The surface this nanobody covers runs from a helix near the target's N terminus, across the face of several strands, to the neighbouring loops. The target is a bacterial mRNA interferase toxin of the RelE/StbE family, from a type II toxin-antitoxin system.

Target sequence: MVLYKTPSFIRAAKQLIKKNPYISNDFKNTLEKLAEDPFDAQLKTHKLKGRLFGSYACSVNYEIRIIFQLIKDDDKREKIILFEGIGTHDNVY

Starting nanobody: QVQLQESGGGLVQAGGSLRLSCAASGTTFSDYDVGWYRQAPGKEREFVATISTDGRTLYADSVKGRFTISRDNAKNTVYLQMNSLKPEDTAVYYCAVFPGTPGGPPYWGQGTQVTVSS

Predicted complex (target, then binder):
Amino acid sequence: MVLYKTPSFIRAAKQLIKKNPYISNDFKNTLEKLAEDPFDAQLKTHKLKGRLFGSYACSVNYEIRIIFQLIKDDDKREKIILFEGIGTHDNVY
Amino acid sequence: QVQLQESGGGLVQAGGSLRLSCAASGTTFSDYDVGWYRQAPGKEREFVATISTDGRTLYADSVKGRFTISRDNAKNTVYLQMNSLKPEDTAVYYCAVFPGTPGGPPYWGQGTQVTVSS
């Protein structure tokens, strides 16, 4: 998987880690798992409903979620993770 | 507060073209990654294209080579040029701004209807 890290996602993640430094390792591990297999059981990836229908969420820890879409790039024979947001469960849904 | 207004939708015959516009108020678009999404009745919201502040673009395979996303920072506007339209492209098209802060999903506009007749 290719991680498509937009500047907006990077800024949001940096701001969250600045306020919550203890999640830094969990965040790094989550990105590594996403790159290998976004459906790894430890990620608890699930498809969203409602206004986010078509997107997925995974867990950084019990509280923090990453929202993303899966995009195929048939020309490069790659699958891409497009990050849409990061935050607490209550703040991203 | 960011507010988004899509325009340029309408009825077009297959093979035709449309240009969608997304204008922002309450902020400067050059500070944000912007995307286009679409949703047909009863279907999932589908990613169409994104343009990042660093100039990178990404397209869904279903629209590659037919659609072009672009940004005009002087006009504070993002465009989606849609060529070689197909009936499958019929949907409401939404402009989306990706927040640079935690906790927010993309900000969405109200959408503009595109209808492609065969």
């Amino acid at each position: 998987m290719v991680l498509y890290k937009t500047p907006s996602f990077i800024r949001a993640a940096k701001q969250l880690i600045k306020k919550n430094p203890y999640i830094s390792n969990d965040f790094k591990n989550t990105l590594e798992k996403l790159a290998e297999d976004p459906f790894d059981a430890q990620l608890k990836t699930h498809k969203l409903k409602g206004r986010l229908f078509g997107s997925y969420a995974c867990s950084v820890n019990y509280e923090i979620r990453i929202i993303f879409q899966l995009i195929k790039d048939d020309d490069k024979r790659e699958k891409i993770i497009l990050f849409e947001g990061i935050g607490t469960h209550d703040n991203v849904y | 507060q960011v507010q988004l207004q899509e325009s340029g939708g309408g009825l077009v015959q297959a093979g035709g073209s449309l240009r969608l516009s997304c204008a922002a108020s309450g902020t400067t678009f050059s500070d944000y990654d912007v995307g286009w999404y679409r949703q047909a009745p009863g279907k999932e919201r589908e990613f169409v294209a994104t343009i990042s502040t660093d100039g990178r673009t990404l397209y869904a395979d279903s629209v590659k080579g037919r659609f072009t996303i672009s940004r005009d920072n002087a006009k504070n506007t993002v465009y989606l040029q849609m060529n070689s339209l197909k009936p499958e492209d019929t949907a409401v098209y939404y402009c989306a701004v990706f927040p640079g802060t935690p906790g927010g999903p993309p900000y969405w506009g109200q959408g503009t209807q595109v209808t492609v007749s065969s």

The structures and all effects on binding come from computer prediction, not measurement. Numbering runs sequentially along each chain, with no antibody scheme. Each candidate is made from, and compared with, the working design, the best so far. All changes are in the binder.

How does the starting nanobody respond to R56->E and T57->L in CDR2, with G103->A in CDR3? Computed binding goes down sharply, and no reliable pose remains. R56 normally lies against target Y4 and hydrogen-bonds to the backbone of target K5, T57 only grazes that tyrosine, and G103 bonds backbone to backbone with target I86. Any of these changes could be responsible, and none is kept.

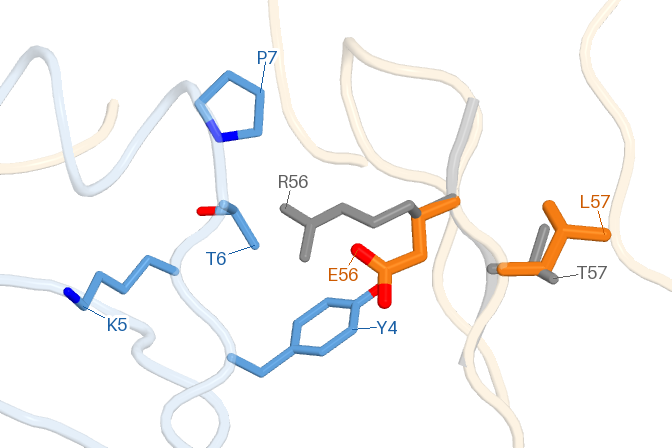
R56->E and T57->L overlaid on the earlier pose, with old side chains gray, new ones orange, and target Y4, K5, T6 and P7 blue. Only one of the repeated predictions is pictured each time, with dashes for its possible hydrogen bonds; only those that persist from model to model count as bonds in the text.

What about D31->Q and D33->N in CDR1, with P106->H in CDR3? This candidate is predicted to bind far worse, has no dependable placement and is dropped. In the working design, the D31 backbone bonds to target R11, D33 hydrogen-bonds to target T6 and S8, and P106 rests on target E84. Asparagine keeps the shape of D33 without its charge, which may matter, though that change is not isolated.

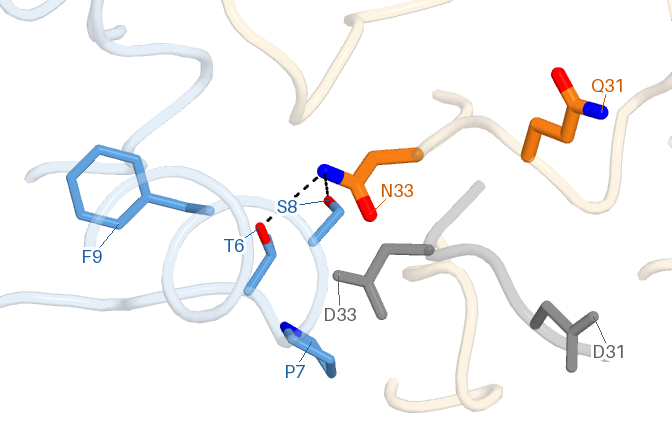
D33->N and D31->Q beside target T6, P7, S8 and F9.

What follows from S52->I in CDR2, with G100->L and G103->R in CDR3? Predicted binding is much weaker and the pose uncertain, so the starting design stays. S52 sits against target P7, while the glycines make backbone hydrogen bonds to target A12 and I86. Bulky side chains may hinder such a close approach.

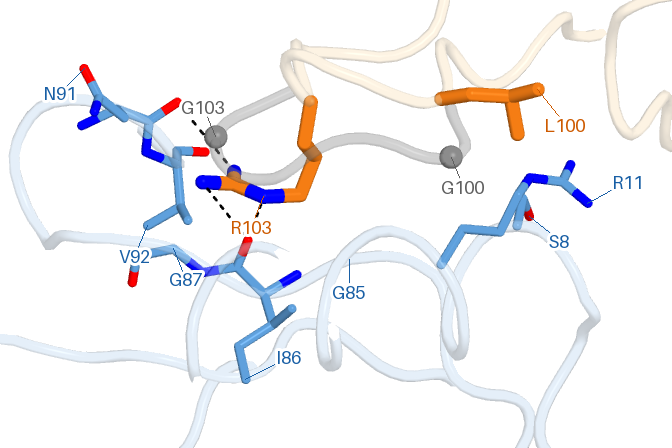
G100->L and G103->R near target S8, R11, I86 and N91.

What does F98->Y do on its own in CDR3? Computed binding goes up, and Y98 joins the working design. Tyrosine retains the backbone hydrogen bond to target S8 and adds contact with target E84, perhaps because a hydroxyl-bearing ring suits an acidic neighbour. Binder G104 gains a backbone bond to target I86, and framework Y37 and E44 settle against target Q69 and K47 respectively. Meanwhile, binder P102 loses contact with target A12, Q15 and L16.

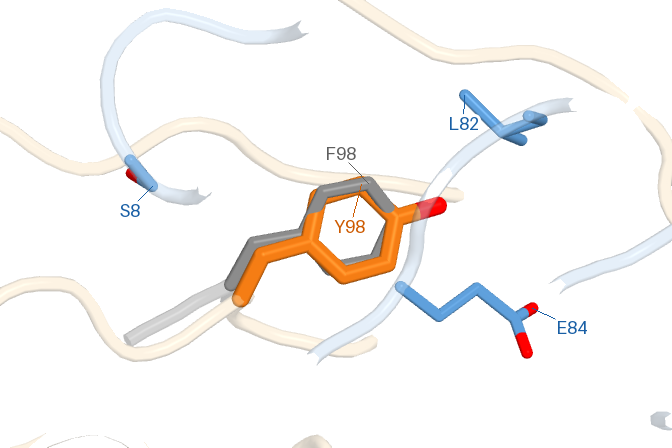
F98->Y with target S8, L82 and E84.

How does G100->D fare? Predicted binding is essentially unchanged, so glycine stays. Aspartate preserves the backbone bond to target A12, touches target S8 and R11, and forms a salt bridge with that arginine. However, binder Y98 and G104 lose their backbone bonds, and binder D61 comes near the like-charged target D75. The gains and losses may cancel.

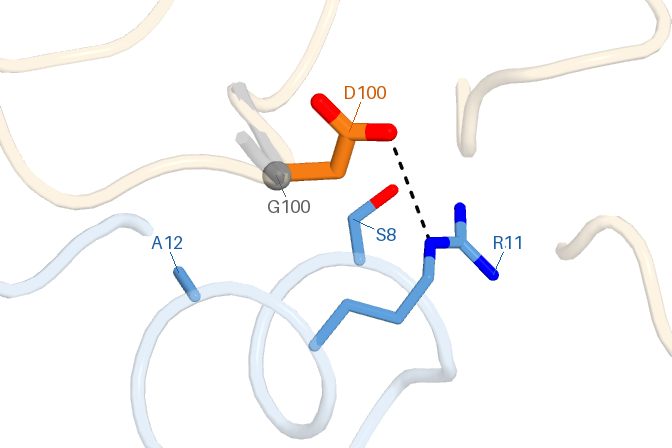
G100->D with target S8, R11 and A12.

What happens with D33->W in CDR1, plus T53->D and R56->K in CDR2? The candidate is predicted to bind much more weakly and is discarded, having no settled pose. T53 only brushes target P7, whereas R56 engages target Y4 and K5, and D33 bonds to target T6 and S8. Replacing that small carboxylate with a large ring is a plausible cause.

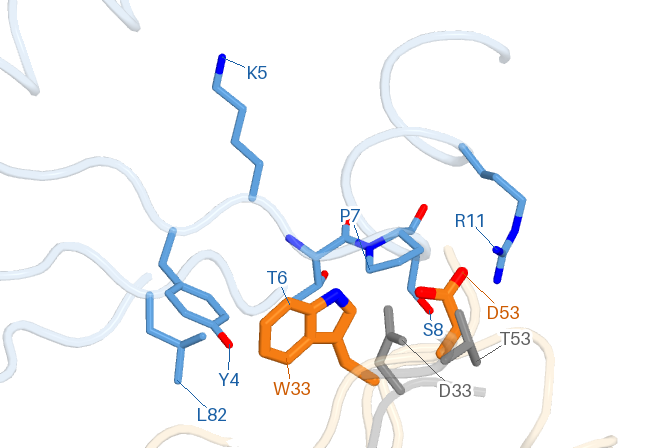
D33->W and T53->D on the earlier pose, near target T6, P7, S8 and R11.

What is the effect of D54->L in CDR2, with Y98->K and G100->W? Computed binding goes down, and the working design stands. L54 still touches target P7 and K98 still touches target E84, but the backbone bond from position 98 to target S8 disappears. W100 leaves target A12 for target L52 and E84, and binder D33 loses part of its hold on target S8. CDR3 appears to shift away from the helix.

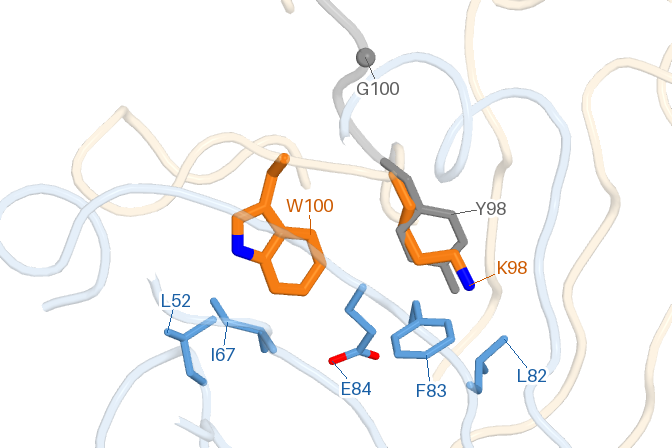
G100->W and Y98->K near target L52, I67 and E84, with the old binder overlaid on the new pose.

How do S52->F, G100->D and P106->G perform together? Predicted binding is weaker, so none is adopted. F52 extends its reach from target P7 to target Y4, T6 and L82, and D100 again pairs with target R11. Yet G106 gives up target E84, and binder D33, D54 and R56 each lose packing. The new ring may gain its contacts at its neighbours' expense.

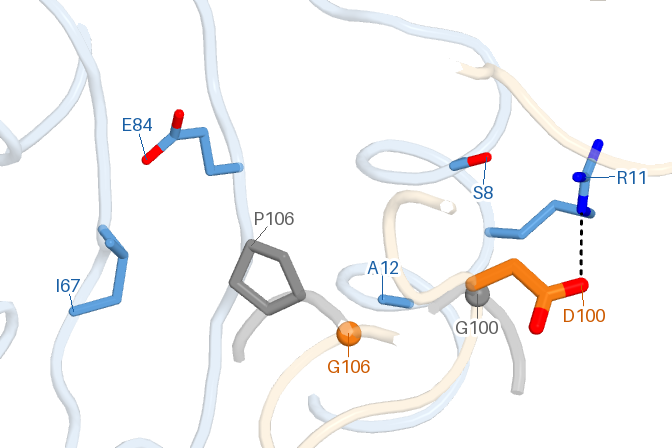
G100->D and P106->G with target S8, R11, A12 and E84.

What comes of Y32->H in CDR1, with G100->N and G103->D? This candidate is predicted to bind more tightly and becomes the working design. N100 adds contact with target S8 and R11 while keeping the backbone bond to target A12. D103 makes a backbone bond to target I86, which G103 by now only skims. Position 32 grazes target S8 both before and after. Elsewhere, framework R45 and F47 gain backbone bonds to target Q69, although some contacts lapse, including binder R56 with target Y4. The CDR3 changes look the likelier contributors, but neither is tested alone.

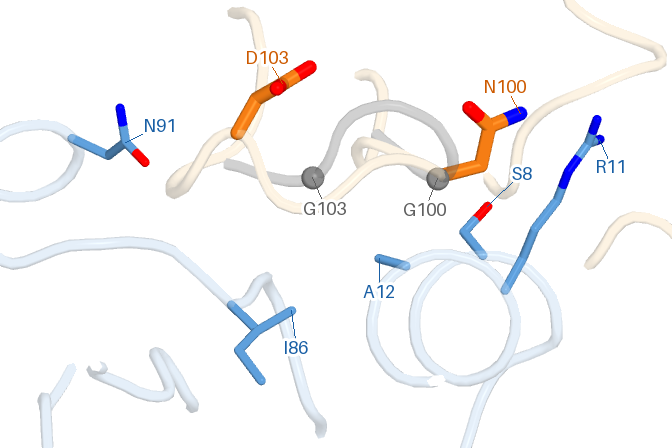
G100->N and G103->D with target S8, R11, A12 and I86.

Where do S52->Y and D54->F in CDR2, with P102->A in CDR3, lead? Computed binding falls steeply, no trustworthy pose emerges, and the changes are set aside. Two aromatic rings may crowd target P7, which the smaller S52 and D54 both touch. Alanine also removes the proline ring that lies along target A12, Q15 and L16.

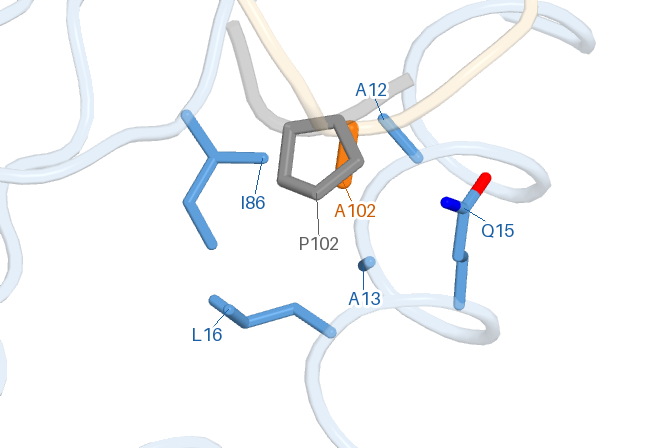
P102->A on the earlier pose, beside target A12, Q15 and L16.

What if H32->N, N100->G and P106->D are combined? The candidate is predicted to bind far worse and is not kept. Position 32 loses its faint contact, and position 100 abandons the helix for the backbone of target E84 and I86. D106 leaves target E84, possibly through charge repulsion, and scarcely reaches target R51. Framework Y37, E44 and R45 also lose contacts, suggesting a disturbance well beyond the loop.

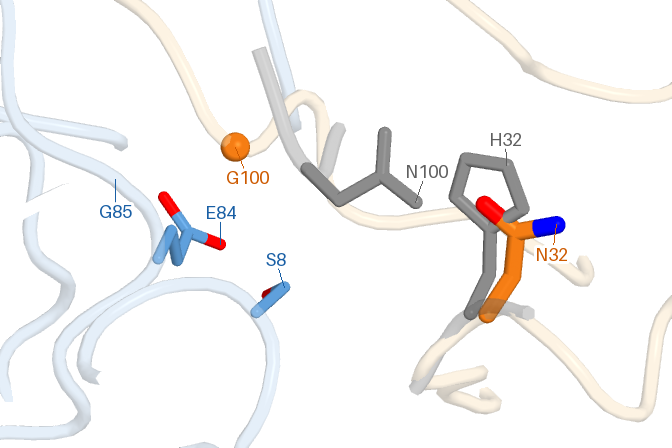
N100->G and H32->N near target S8, E84 and G85, with the old binder overlaid on the new pose.

What does D33->L do alone? Predicted binding is far weaker, with no reliable pose, so D33 stays. The aspartate hydrogen-bonds to target T6 and S8, including the serine's backbone, at the start of the helix, where negative charge is generally favorable. Leucine is similar in outline, but its side chain cannot make these bonds.

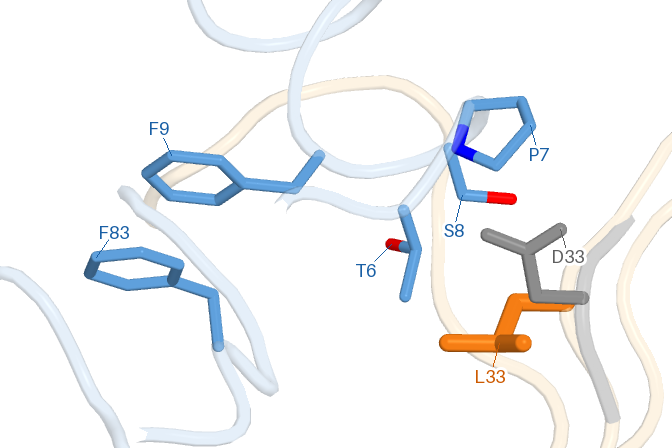
D33->L on the earlier pose, with target T6, P7, S8 and F9.

And D33->Y? Computed binding again drops a long way, the placement is uncertain, and aspartate is retained. Tyrosine can hydrogen-bond, but its neutral hydroxyl sits much farther from the backbone. Target T6 and S8 seem to need a short, charged acceptor.

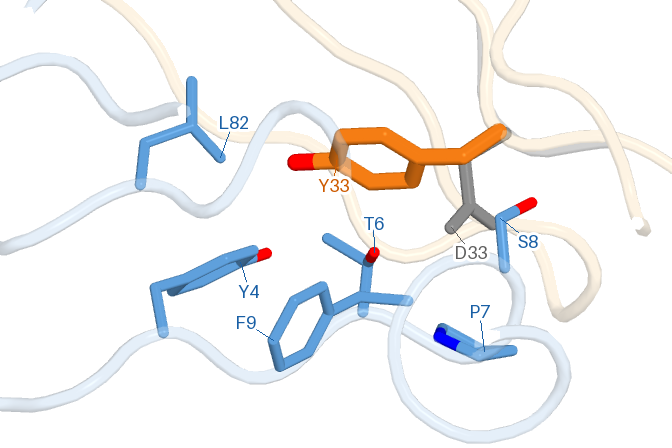
D33->Y on the earlier pose, with target Y4, T6, S8 and L82.

How do F29->L and H32->R in CDR1 fare alongside D103->S? The candidate is predicted to bind better, and all three changes carry forward. Neither L29 nor R32 has a lasting target contact, and S103 makes the same backbone bond to target I86 as aspartate. Binder R56 regains target Y4, while binder S52 loses target P7. These small differences do not explain the gain.

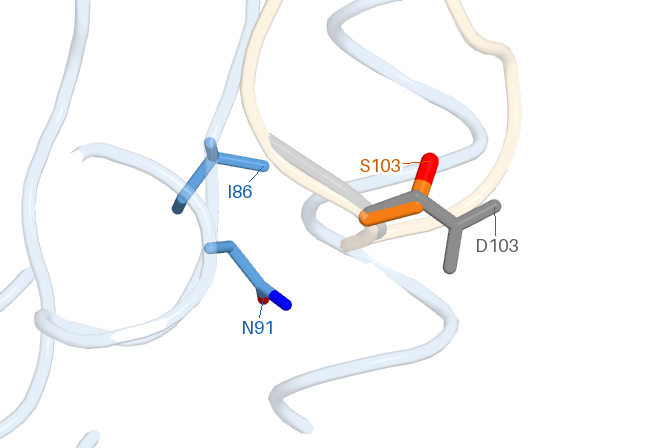
D103->S with target I86 and N91.

What is the result of L58->Q in CDR2? This nanobody is predicted to bind much more weakly and lacks a dependable pose, so leucine remains. L58 lies against target Y4 and I80, a hydrophobic patch that probably offers a polar amide little in return for the water it sheds.

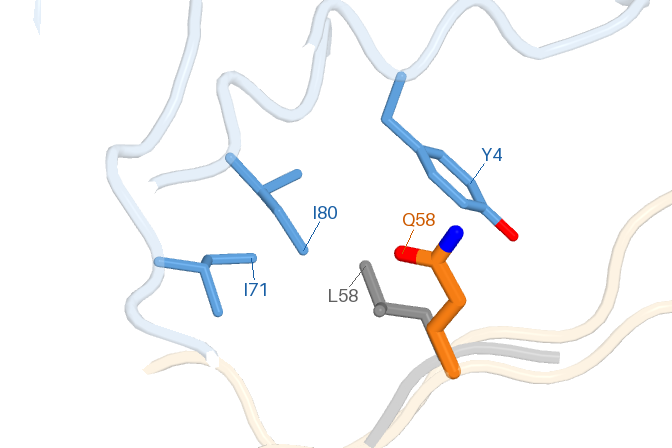
L58->Q on the earlier pose, near target Y4, I71 and I80.

What about D54->G, L58->V and G104->L? Computed binding goes down heavily, no clear pose is found, and the working design is unchanged. Glycine removes the side chain beside target P7, and valine may be too short for target Y4 and I80. Leucine at 104 could also upset the backbone bond to target I86, but these effects cannot be separated.

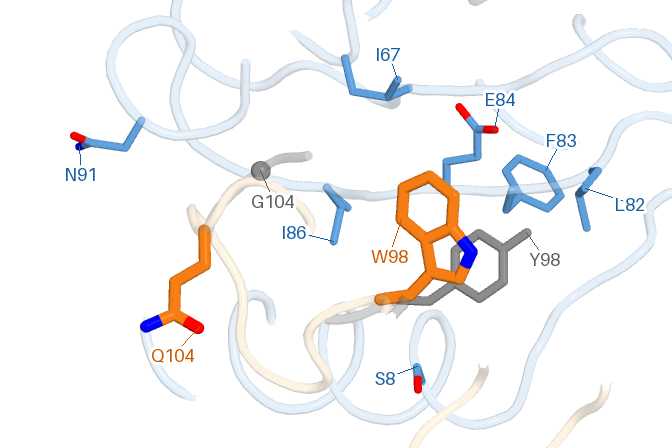
Y98->W and G104->Q.

Y98->W

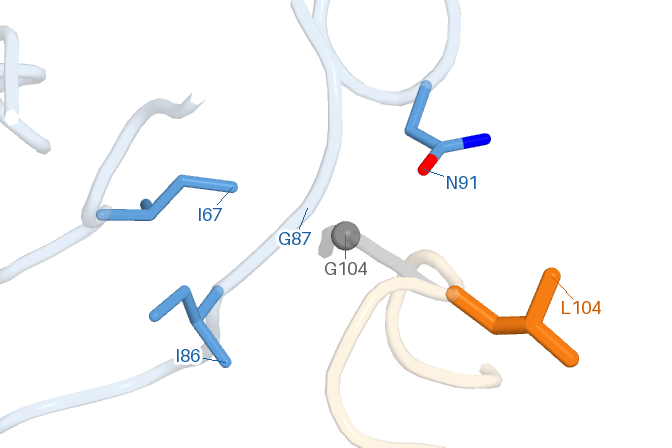
G104->L on the earlier pose, near target I67, I86, G87 and N91.

How do D54->N, Y98->W and G104->Q fare together, in a candidate made just before the preceding one from the same working design? Predicted binding is far weaker, and none is kept. W98 still meets target E84, but N54 only brushes target P7, and Q104 trades the backbone bond to target I86 for glancing contact with target N91 and V92. Binder D33, R56 and L58 also lose contacts, as though added bulk in CDR3 shifts the interface.

What does P106->L do by itself? The candidate is predicted to bind far worse, so proline stays. Leucine still touches target E84, and binder S103 gains contacts with target T88 and N91. However, binder N100 and G104 lose their backbone bonds to target A12 and I86, and binder T101 leaves target Q15. Proline's rigid ring probably helps shape the whole loop.

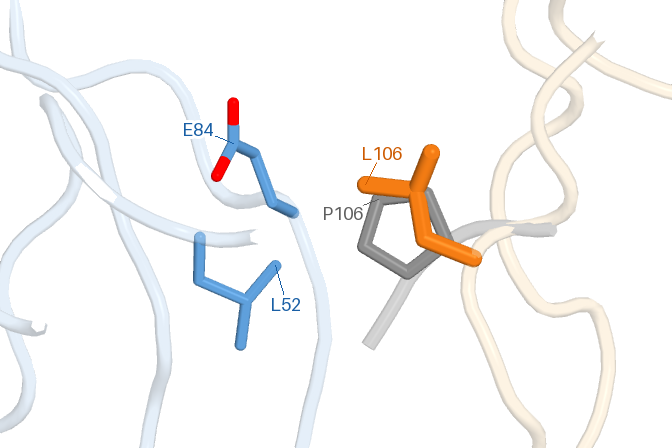
P106->L with target L52 and E84.

What follows from L58->P, T101->I and G104->Y? Computed binding goes down greatly, with no reliable pose, and the candidate is dropped. Each change affects a contact: L58 with target Y4 and I80, T101 with target Q15, and G104 with target I86. Proline may distort CDR2 and tyrosine may crowd CDR3.

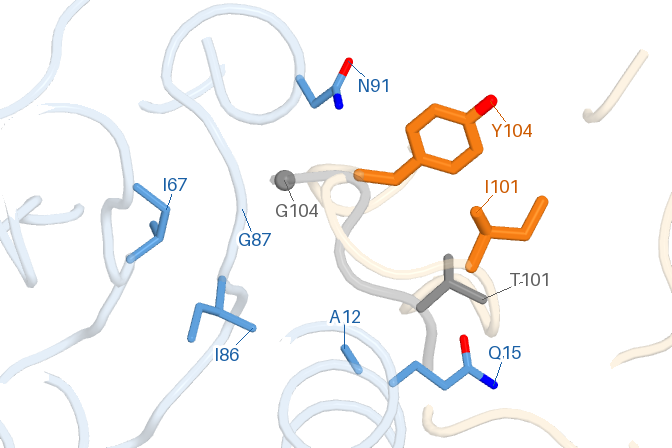
G104->Y and T101->I with target A12, Q15, I86 and N91.

The best design overall carries F29->L, Y32->R, F98->Y, G100->N and G103->S, and is predicted to bind far more tightly than the start.

Final nanobody: QVQLQESGGGLVQAGGSLRLSCAASGTTLSDRDVGWYRQAPGKEREFVATISTDGRTLYADSVKGRFTISRDNAKNTVYLQMNSLKPEDTAVYYCAVYPNTPSGPPYWGQGTQVTVSS

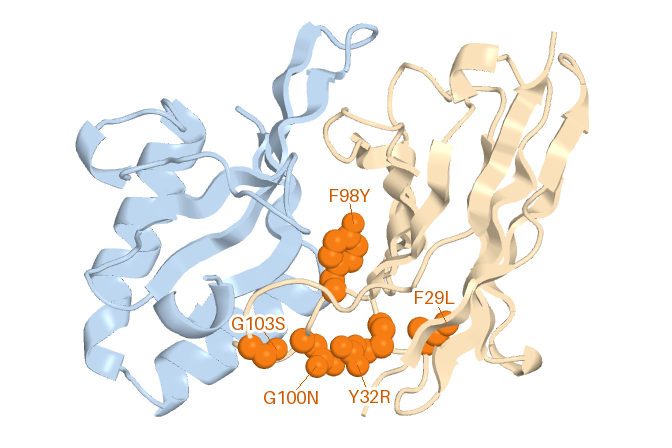
The final complex, with the target pale blue, the binder pale orange and side chains that differ from the start as orange spheres.

The predictions favor a binder with aspartate at 33 for target T6 and S8, hydrophobic leucine at 58 for target Y4 and I80, and tyrosine at 98 and proline at 106 beside target E84. Single changes support each of these. Evidence from combined changes also favors a compact CDR3, with N100, T101 and P102 along the target helix and small S103 and G104 bonding to the backbone of target I86.

The framework carries much of the remaining modelled interface, though it is never varied. Binder Y37 and R45 engage target E84, binder E44 and K64 form salt bridges with target K47 and D73 respectively, and binder F47 covers target I71 and L82. The predictions argue against replacing binder D33, L58 or P106 and, less certainly, against bulky side chains at binder positions 52, 100, 103 and 104. Extra contacts seem to help little when they cost the backbone hydrogen bonds of CDR3.